# Nanobody variants against an Rpb5-domain protein

The target was an RNA polymerase subunit H/Rpb5 C-terminal domain-containing protein from a viral metagenome.

Target sequence: MNNQKQTSFTVSKIYKSRKNLLTILEKRGFDISDYNNFGINEIQAMYVNKQLDMLLSKKNGKKIYVKYHVTHKNGSSTFPKLRDSHINDYIDDLYNLEEILNKEDELLIIVKDQNINKTLEEYMEFIFIKDNHYINILKIKELLFNILEHCMVPEHKILTEKEKEKIYEKYKIMQDSELPEISRFDPIAKVLGVRPGELCEITRSSKTSITSKYYRLCS

Starting nanobody, numbered sequentially rather than by an antibody scheme: EVQLVESGGGLVKPGGSLRLSCAASGFAVSARVMAWFRQAPGKEREFVSAIRPDGKTYYVDSVKGRFTISRDNAKNSLYLQMNSLRAEDTAVYYCAAVGSNSSGYSEYDYWGQGTLVTVSS

The two are predicted to dock like this:
Amino acid sequence: MNNQKQTSFTVSKIYKSRKNLLTILEKRGFDISDYNNFGINEIQAMYVNKQLDMLLSKKNGKKIYVKYHVTHKNGSSTFPKLRDSHINDYIDDLYNLEEILNKEDELLIIVKDQNINKTLEEYMEFIFIKDNHYINILKIKELLFNILEHCMVPEHKILTEKEKEKIYEKYKIMQDSELPEISRFDPIAKVLGVRPGELCEITRSSKTSITSKYYRLCS
Amino acid sequence: EVQLVESGGGLVKPGGSLRLSCAASGFAVSARVMAWFRQAPGKEREFVSAIRPDGKTYYVDSVKGRFTISRDNAKNSLYLQMNSLRAEDTAVYYCAAVGSNSSGYSEYDYWGQGTLVTVSS
Repeated sequence: MNNQKQTSFTVSKIYKSRKNLLTILEKRGFDISDYNNFGINEIQAMYVNKQLDMLLSKKNGKKIYVKYHVTHKNGSSTFPKLRDSHINDYIDDLYNLEEILNKEDELLIIVKDQNINKTLEEYMEFIFIKDNHYINILKIKELLFNILEHCMVPEHKILTEKEKEKIYEKYKIMQDSELPEISRFDPIAKVLGVRPGELCEITRSSKTSITSKYYRLCS
Repeated sequence: EVQLVESGGGLVKPGGSLRLSCAASGFAVSARVMAWFRQAPGKEREFVSAIRPDGKTYYVDSVKGRFTISRDNAKNSLYLQMNSLRAEDTAVYYCAAVGSNSSGYSEYDYWGQGTLVTVSS
């Protein structure tokens, strides 16, 4: 008999993706201390018992709720597809019934294999414009590596409103349309949790150690 | 100082049309997300429609195909063309604008006084 018991492929991917997500969230300023010491056996138990969800806070009180939409439905080997009805249920539960989240917070939904289509993206835009609910969706695959540490990805910083105003003044920007845009659905924007209307400062370095900064407005 | 002033409400028969206007001052209507909300007697205020600076528009399902949001940058005004009106459209209609908070388009900090639309035989 093989002395090694392989952890299920799904649990291994969740374990790795969750470690990378926690590193990303810590870099965004979230306190990860409640979640960062679990091994793969604990993650397997949490997966089976549907206990993977996380609630994290920054020092300023802003929160992120990480919802794992990864369980099998009714004994099926297929993952439940995330639909607008599931998003509505999560919003009602977290914002209205339990009041865990407010409009300054983020709901991050983790899915296994689902590609997010234009219709669901349009729905997410609608609920942001209508209700100020910021929802983000990431696949486990997108978190198997830390995209922010990739050598081709320059540093991105989300500016505060005061910092944005200074940039507008410095470069004599009179309206948002004067700036190049970054989609909230861009892989980097999703990982950083960039909201529509926020300004990203991008710092690029060359091999000659010359740095340059440029700006993109989240749409 | 930011001000929003609605006009164009009134009494109309079912199936009729009205055009609401919102005159804005203190900012350009093209520079912010602008919206219409409505509040029927005894009900909570509800979203009706919005337009983004880039011109993309949004509508609640109950008004799609009947209502059209638009703006006129030269007059600094927002409009709501309401066609095929129904009794359930009876409400006070409010013009709203998103504030300068970078964390949300939909934080509507500025509101008009409202204009009453009554759809009745």

All structures and binding outcomes described here were predicted by computer, and none was measured.

## The middle of CDR3

The first design carried Y105I. In the starting binder, Tyr105 of CDR3 lay against the target's Phe128, Pro196 and Gly197. Predicted affinity fell sharply, and the variant could not be placed reliably on the target. Isoleucine may have been a poor substitute for a broad, flat ring in this setting. The starting sequence remained the working design, the one on which the next mutation was made.

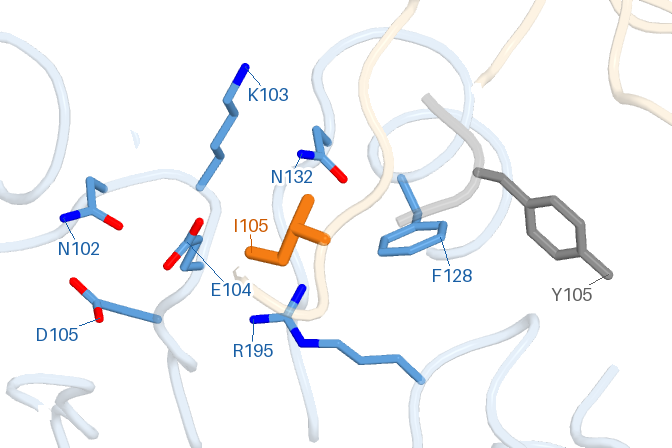
Y105I overlaid on the earlier pose, with the old side chain gray, the new one orange and target residues, including Glu104, Phe128 and Arg195, blue. The close-ups each come from a single predicted structure, whose polar contacts are dashed; the text follows the consensus of the predictions, so the two can differ.

S102Y replaced a serine that only grazed the target's Glu161 and Gly197. Computed binding went up, and this became the working design. The new tyrosine rested on target Gly197. Glycine leaves its backbone exposed, so the ring probably covered a surface that serine could hardly reach.

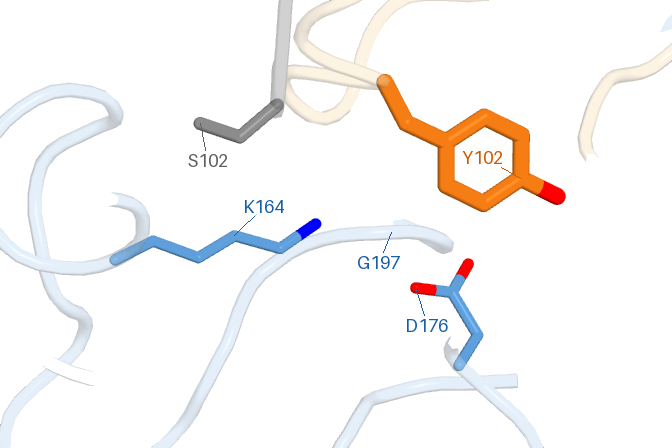
S102Y near target Lys164, Asp176 and Gly197, with the old binder overlaid on the new pose.

The binder's Ser106 hydrogen-bonded to the backbone of target Phe128 and touched both that residue and Asn132. S106A removed its hydroxyl. The design scored level with the working design and was not kept. Alanine contacted the target's Phe128 and Ile129 and made a backbone hydrogen bond with Asn132, which may have offset the lost bond.

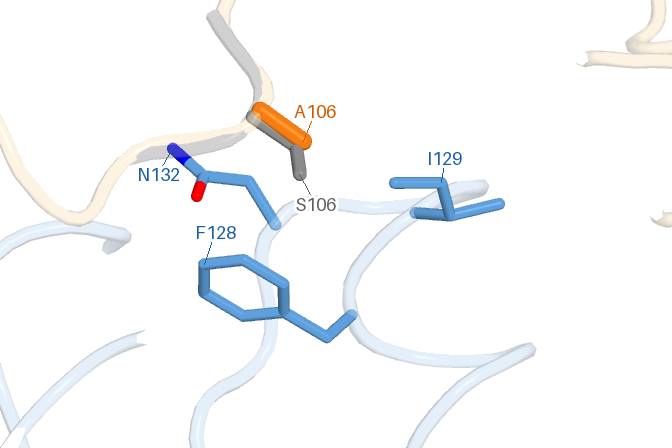
S106A beside target Phe128, Ile129 and Asn132.

S106Q put a longer polar side chain in place of the same serine, next to target Phe128 and Asn132. Predicted affinity hardly moved, so serine stayed. Glutamine touched Phe128 and had the backbone bond to Asn132, while the binder's Tyr102 gained contact with target Glu161. Extra length alone apparently offered little.

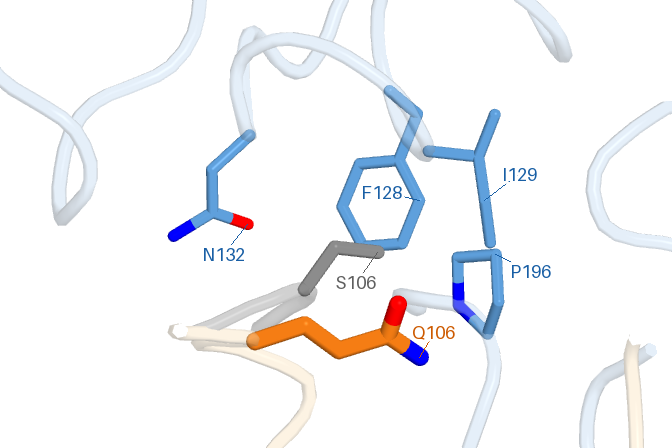
S106Q with target Phe128, Ile129, Asn132 and Pro196.

Y105E introduced a negative charge in place of Tyr105, which in the working design now leaned on the target's Glu104 and Arg195. Computed binding went down, and no dependable binding arrangement emerged. Repulsion from target Glu104 was a plausible cause, though there were no contacts to confirm it.

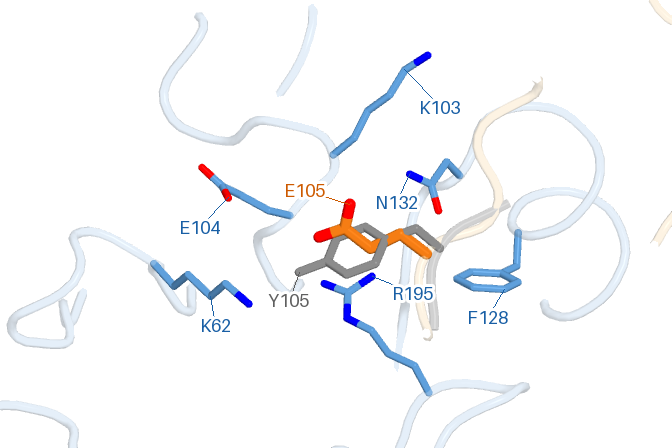
Y105E among target Lys62, Lys103, Glu104 and Arg195.

S106M exchanged the serine, with its bond to the backbone of target Phe128, for a flexible nonpolar side chain. Predicted affinity rose steeply, making this the working design. Methionine fitted against the target's Phe128, Ile129 and Asn132, with a backbone bond to Asn132, and the binder's Ser103 settled against target Glu161. Methionine likely buried the hydrophobic patch better than either short alanine or polar glutamine.

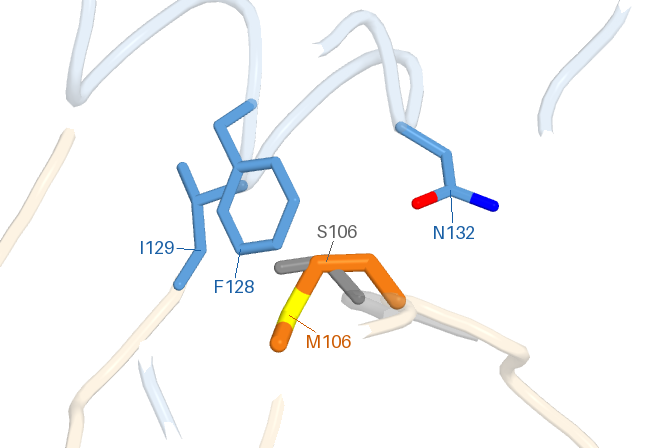
S106M alongside target Phe128, Ile129 and Asn132.

Y105G removed a side chain that by now hydrogen-bonded to target Lys62 as well as touching Glu104 and Arg195. This design scored below the working design. Glycine merely brushed the target's Phe128 and Asn132, and binder Ser103 lost its contact with target Glu161. Both lost surface and a floppier loop could have contributed.

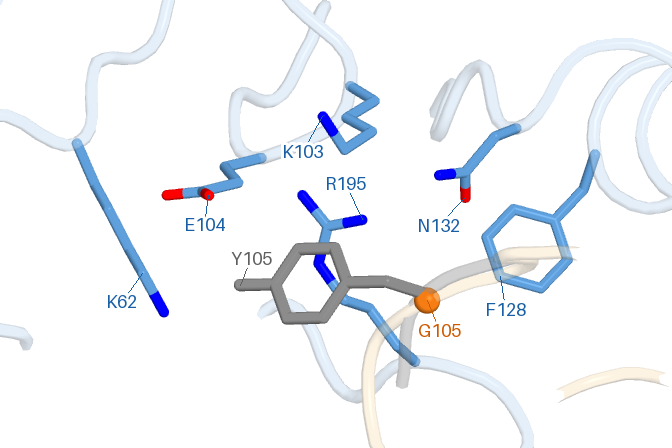
Y105G with target Lys62, Glu104, Phe128, Asn132 and Arg195.

Y105V placed a small branched residue where the tyrosine met target Lys62, Glu104 and Arg195. Computed binding was about the same, and tyrosine was retained. Valine lay against the target's Lys103 and Glu104, while binder Met106 lost its packing with target Asn132 and binder Tyr108 its bond to target Ile129. The new contacts may have balanced those losses.

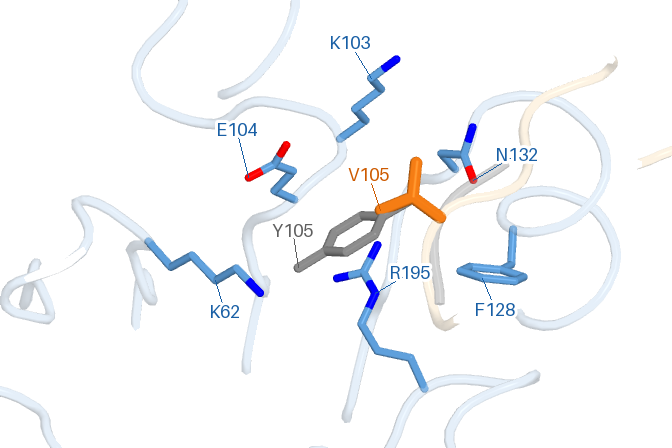
Y105V near target Lys62, Lys103, Glu104 and Arg195.

M106N swapped the methionine covering target Phe128, Ile129 and Asn132 for a shorter amide. The result was a large fall in predicted affinity. Only the backbone bond to Asn132 survived at this position, and binder Tyr105 came away from target Arg195. This supported the inference that methionine's advantage lay in nonpolar packing.

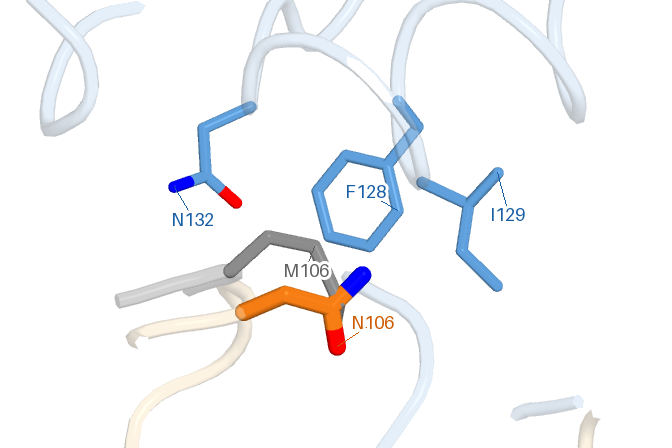
M106N next to target Phe128, Ile129 and Asn132.

## CDR2 and CDR3 around the target's Ile129 helix

In CDR2, Ala50 made only glancing contact with target Ile129, and A50K gave it a long, charged side chain. Computed binding dropped a long way, leaving the binder without a well-defined position. There may have been too little room for lysine, or too little water to solvate its charge beside a hydrophobic residue.

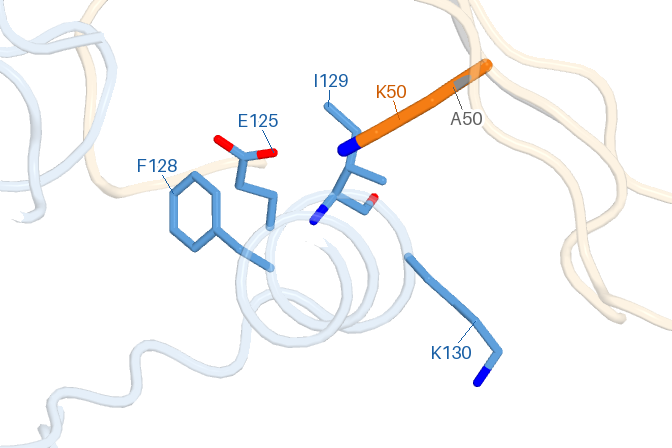
A50K overlaid on the earlier pose, with target Glu125, Phe128, Ile129 and Lys130.

R52N shortened a CDR2 arginine that lay against target Ile129. The design scored far below the working design, and its placement on the target was uncertain. Arginine has a hydrocarbon stem that can pack against nonpolar groups, and asparagine was perhaps too short and polar to do the same.

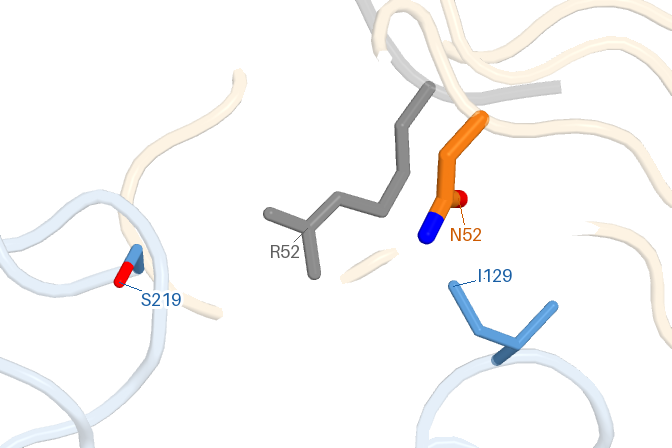
R52N with target Ile129 and Ser219.

Back in CDR3, Y105N put a small amide in place of the ring that contacted target Lys62, Glu104 and Arg195. Predicted affinity held steady, and the mutation was not carried forward. Asparagine hydrogen-bonded to target Asn132, and the binder's Asn101 gained a bond to target Glu165. As with valine, alternative contacts seemed able to stand in for the ring.

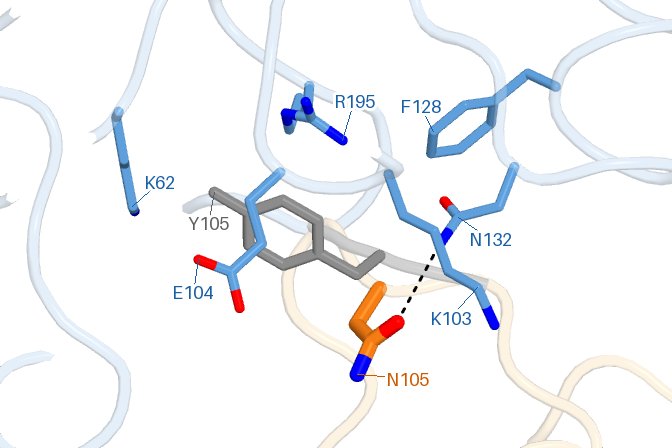
Y105N among target Lys62, Glu104, Asn132 and Arg195.

K56H altered the CDR2 lysine that formed a salt bridge with target Glu125. Computed binding went down sharply. Histidine found no lasting partner, and binder Met106 no longer packed against target Asn132. The binder's Arg52 and Tyr58 picked up a salt bridge and a hydrogen bond to Glu125, and its Phe47 reached target Ile129. These gains apparently could not make up for the reach and positive charge of lysine.

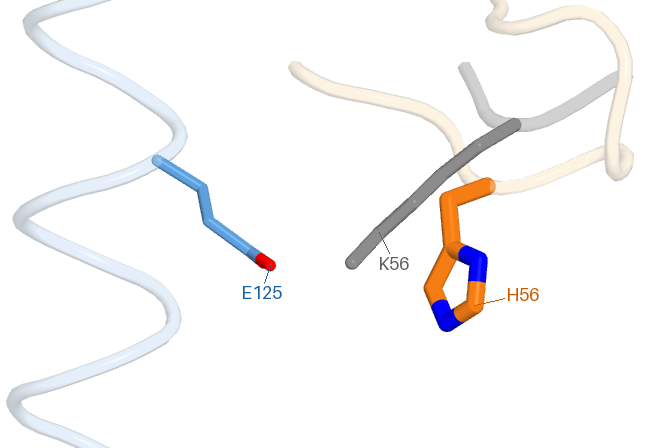
K56H beside target Glu125.

Y108I replaced the CDR3 tyrosine that hydrogen-bonded to the backbone of target Ile129. Predicted affinity fell heavily, and the modelled complex was unreliable. Isoleucine has neither the ring nor the hydroxyl, so the mutation may have removed an anchor to the helix.

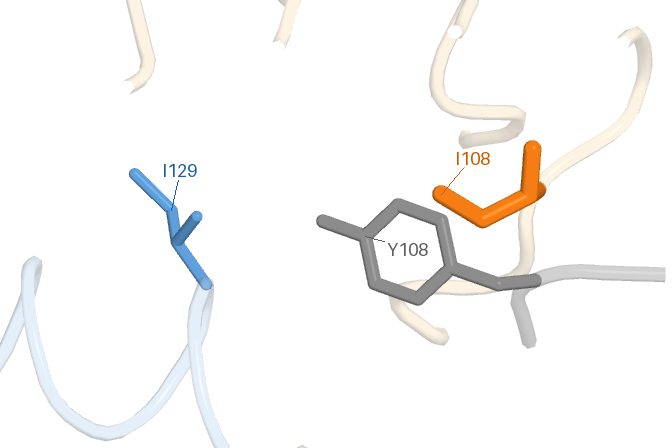
Y108I near target Ile129.

## The N-terminal stretch of CDR3

The binder's Asn101 had no consistent contact with the target, and N101R made it longer and positively charged. This design scored above the working design and took its place. Arginine formed a salt bridge with target Asp176, lay against Tyr168 and hydrogen-bonded to the backbone of Met174, with a further backbone bond to Lys164. Binder Tyr102 also reached target Tyr168, while binder Ser103 eased away from target Glu161. Length and charge probably let arginine extend the interface.

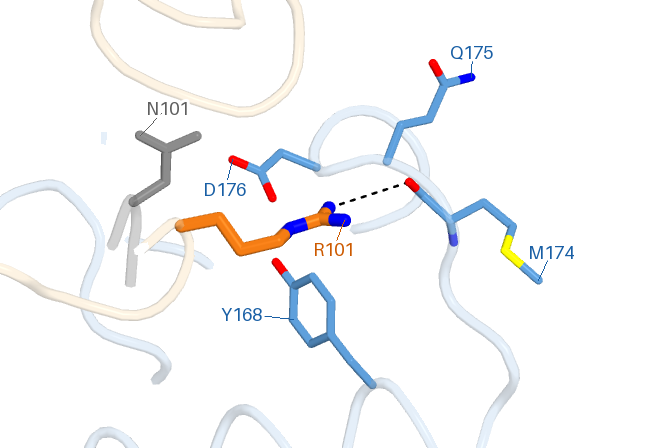
N101R with target Tyr168, Met174, Gln175 and Asp176.

G104E added an acidic side chain to a binder glycine that skimmed target Phe128 and the stretch from Arg195 to Glu198. Computed binding went far down. The new glutamate pressed against target Glu198, and binder Arg101 lost its salt bridge to target Asp176. Like-charge repulsion was the likely cause, possibly compounded by crowding.

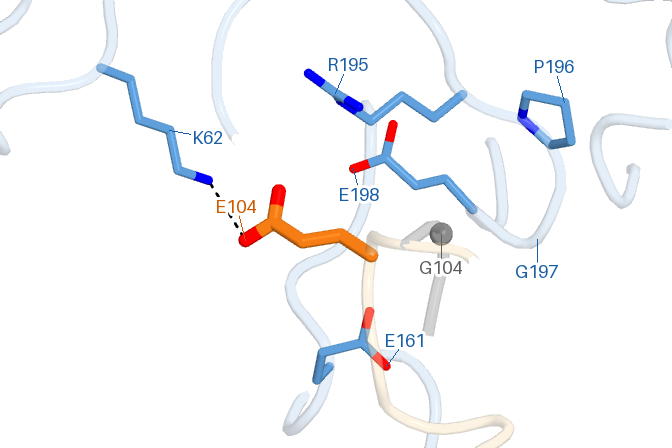
G104E near target Arg195, Pro196, Gly197 and Glu198.

S103V changed a serine in light contact with the target's Glu161, Pro196 and Gly197. Predicted affinity fell steeply. Valine sat against Glu161, but binder Arg101 lost its bond to target Met174, and binder Tyr105 parted from target Lys62 and Arg195. The branched side chain may have shifted the loop at its neighbors' expense.

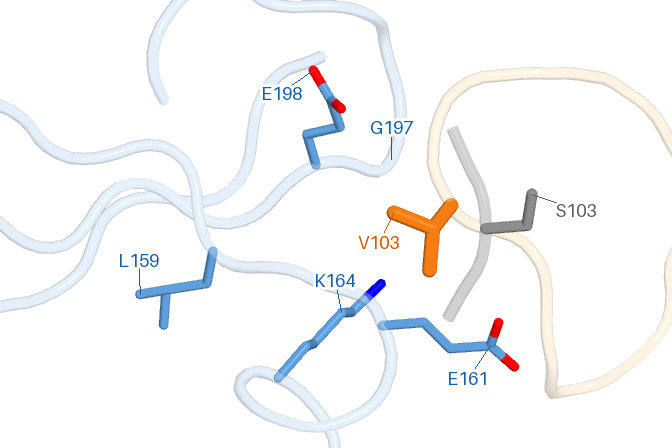
S103V among target Leu159, Glu161, Lys164, Gly197 and Glu198.

## CDR2 beside target Glu125 and Phe126

Y58F took the hydroxyl from a CDR2 tyrosine lying across the target's Glu125, Phe126 and Ile129. Computed binding was essentially unchanged, and the working design stood. Phenylalanine kept the same partners, and binder Arg52 gained a salt bridge to Glu125. The ring therefore seemed to matter more than its hydroxyl.

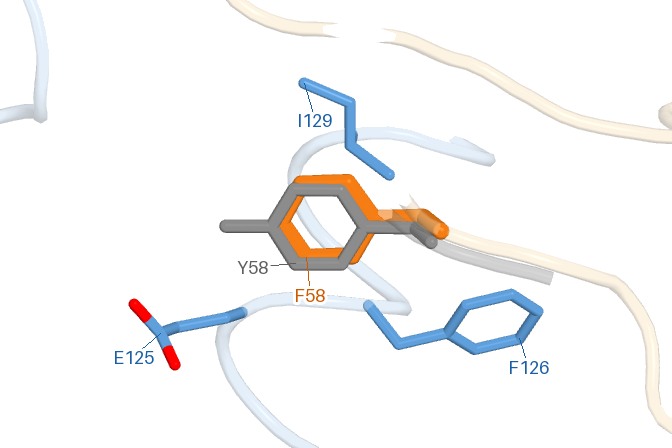
Y58F with target Glu125, Phe126 and Ile129.

## The whole interface

The best design of the series carried N101R/S102Y/S106M. It scored far above the starting nanobody, and its interface was predicted with confidence.

Final sequence: EVQLVESGGGLVKPGGSLRLSCAASGFAVSARVMAWFRQAPGKEREFVSAIRPDGKTYYVDSVKGRFTISRDNAKNSLYLQMNSLRAEDTAVYYCAAVGSRYSGYMEYDYWGQGTLVTVSS

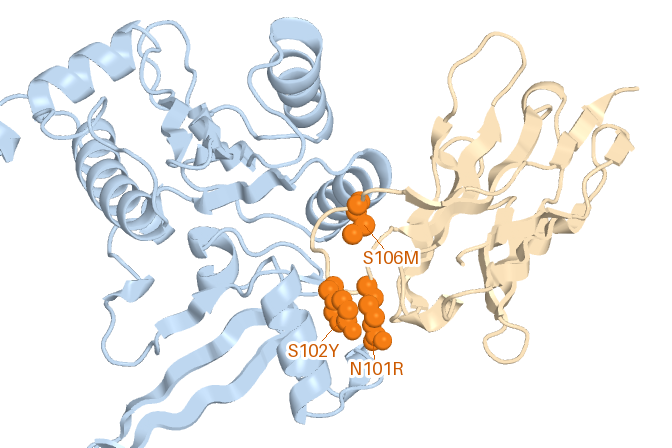
The final complex, with the target pale blue, the binder pale orange and the side chains changed by N101R/S102Y/S106M as orange spheres.

The predictions favored a binder that covered the target helix around Phe126, Phe128 and Ile129 with nonpolar surface. On the binder, this meant a long hydrophobic side chain at 106, an aromatic ring at 58 and arginine at 52, with Tyr108 bonding to the target backbone and Lys56 pairing with target Glu125. The binder's Val33 and Phe47 also touched this helix but were not varied.

At a second patch, from target Glu161 to Asp176, the predictions favored a long positive side chain at binder position 101 and an aromatic one at 102. Position 105 accepted tyrosine, valine or asparagine, whereas glycine fared worse, as did glutamate and isoleucine in earlier backgrounds.

The predictions disfavored lysine in place of the binder's small Ala50, a branched residue at 103 and an acid at 104, facing target Glu198. They also weighed against trading the binder's Arg52, Lys56, Met106 or Tyr108 for the shorter side chains tried.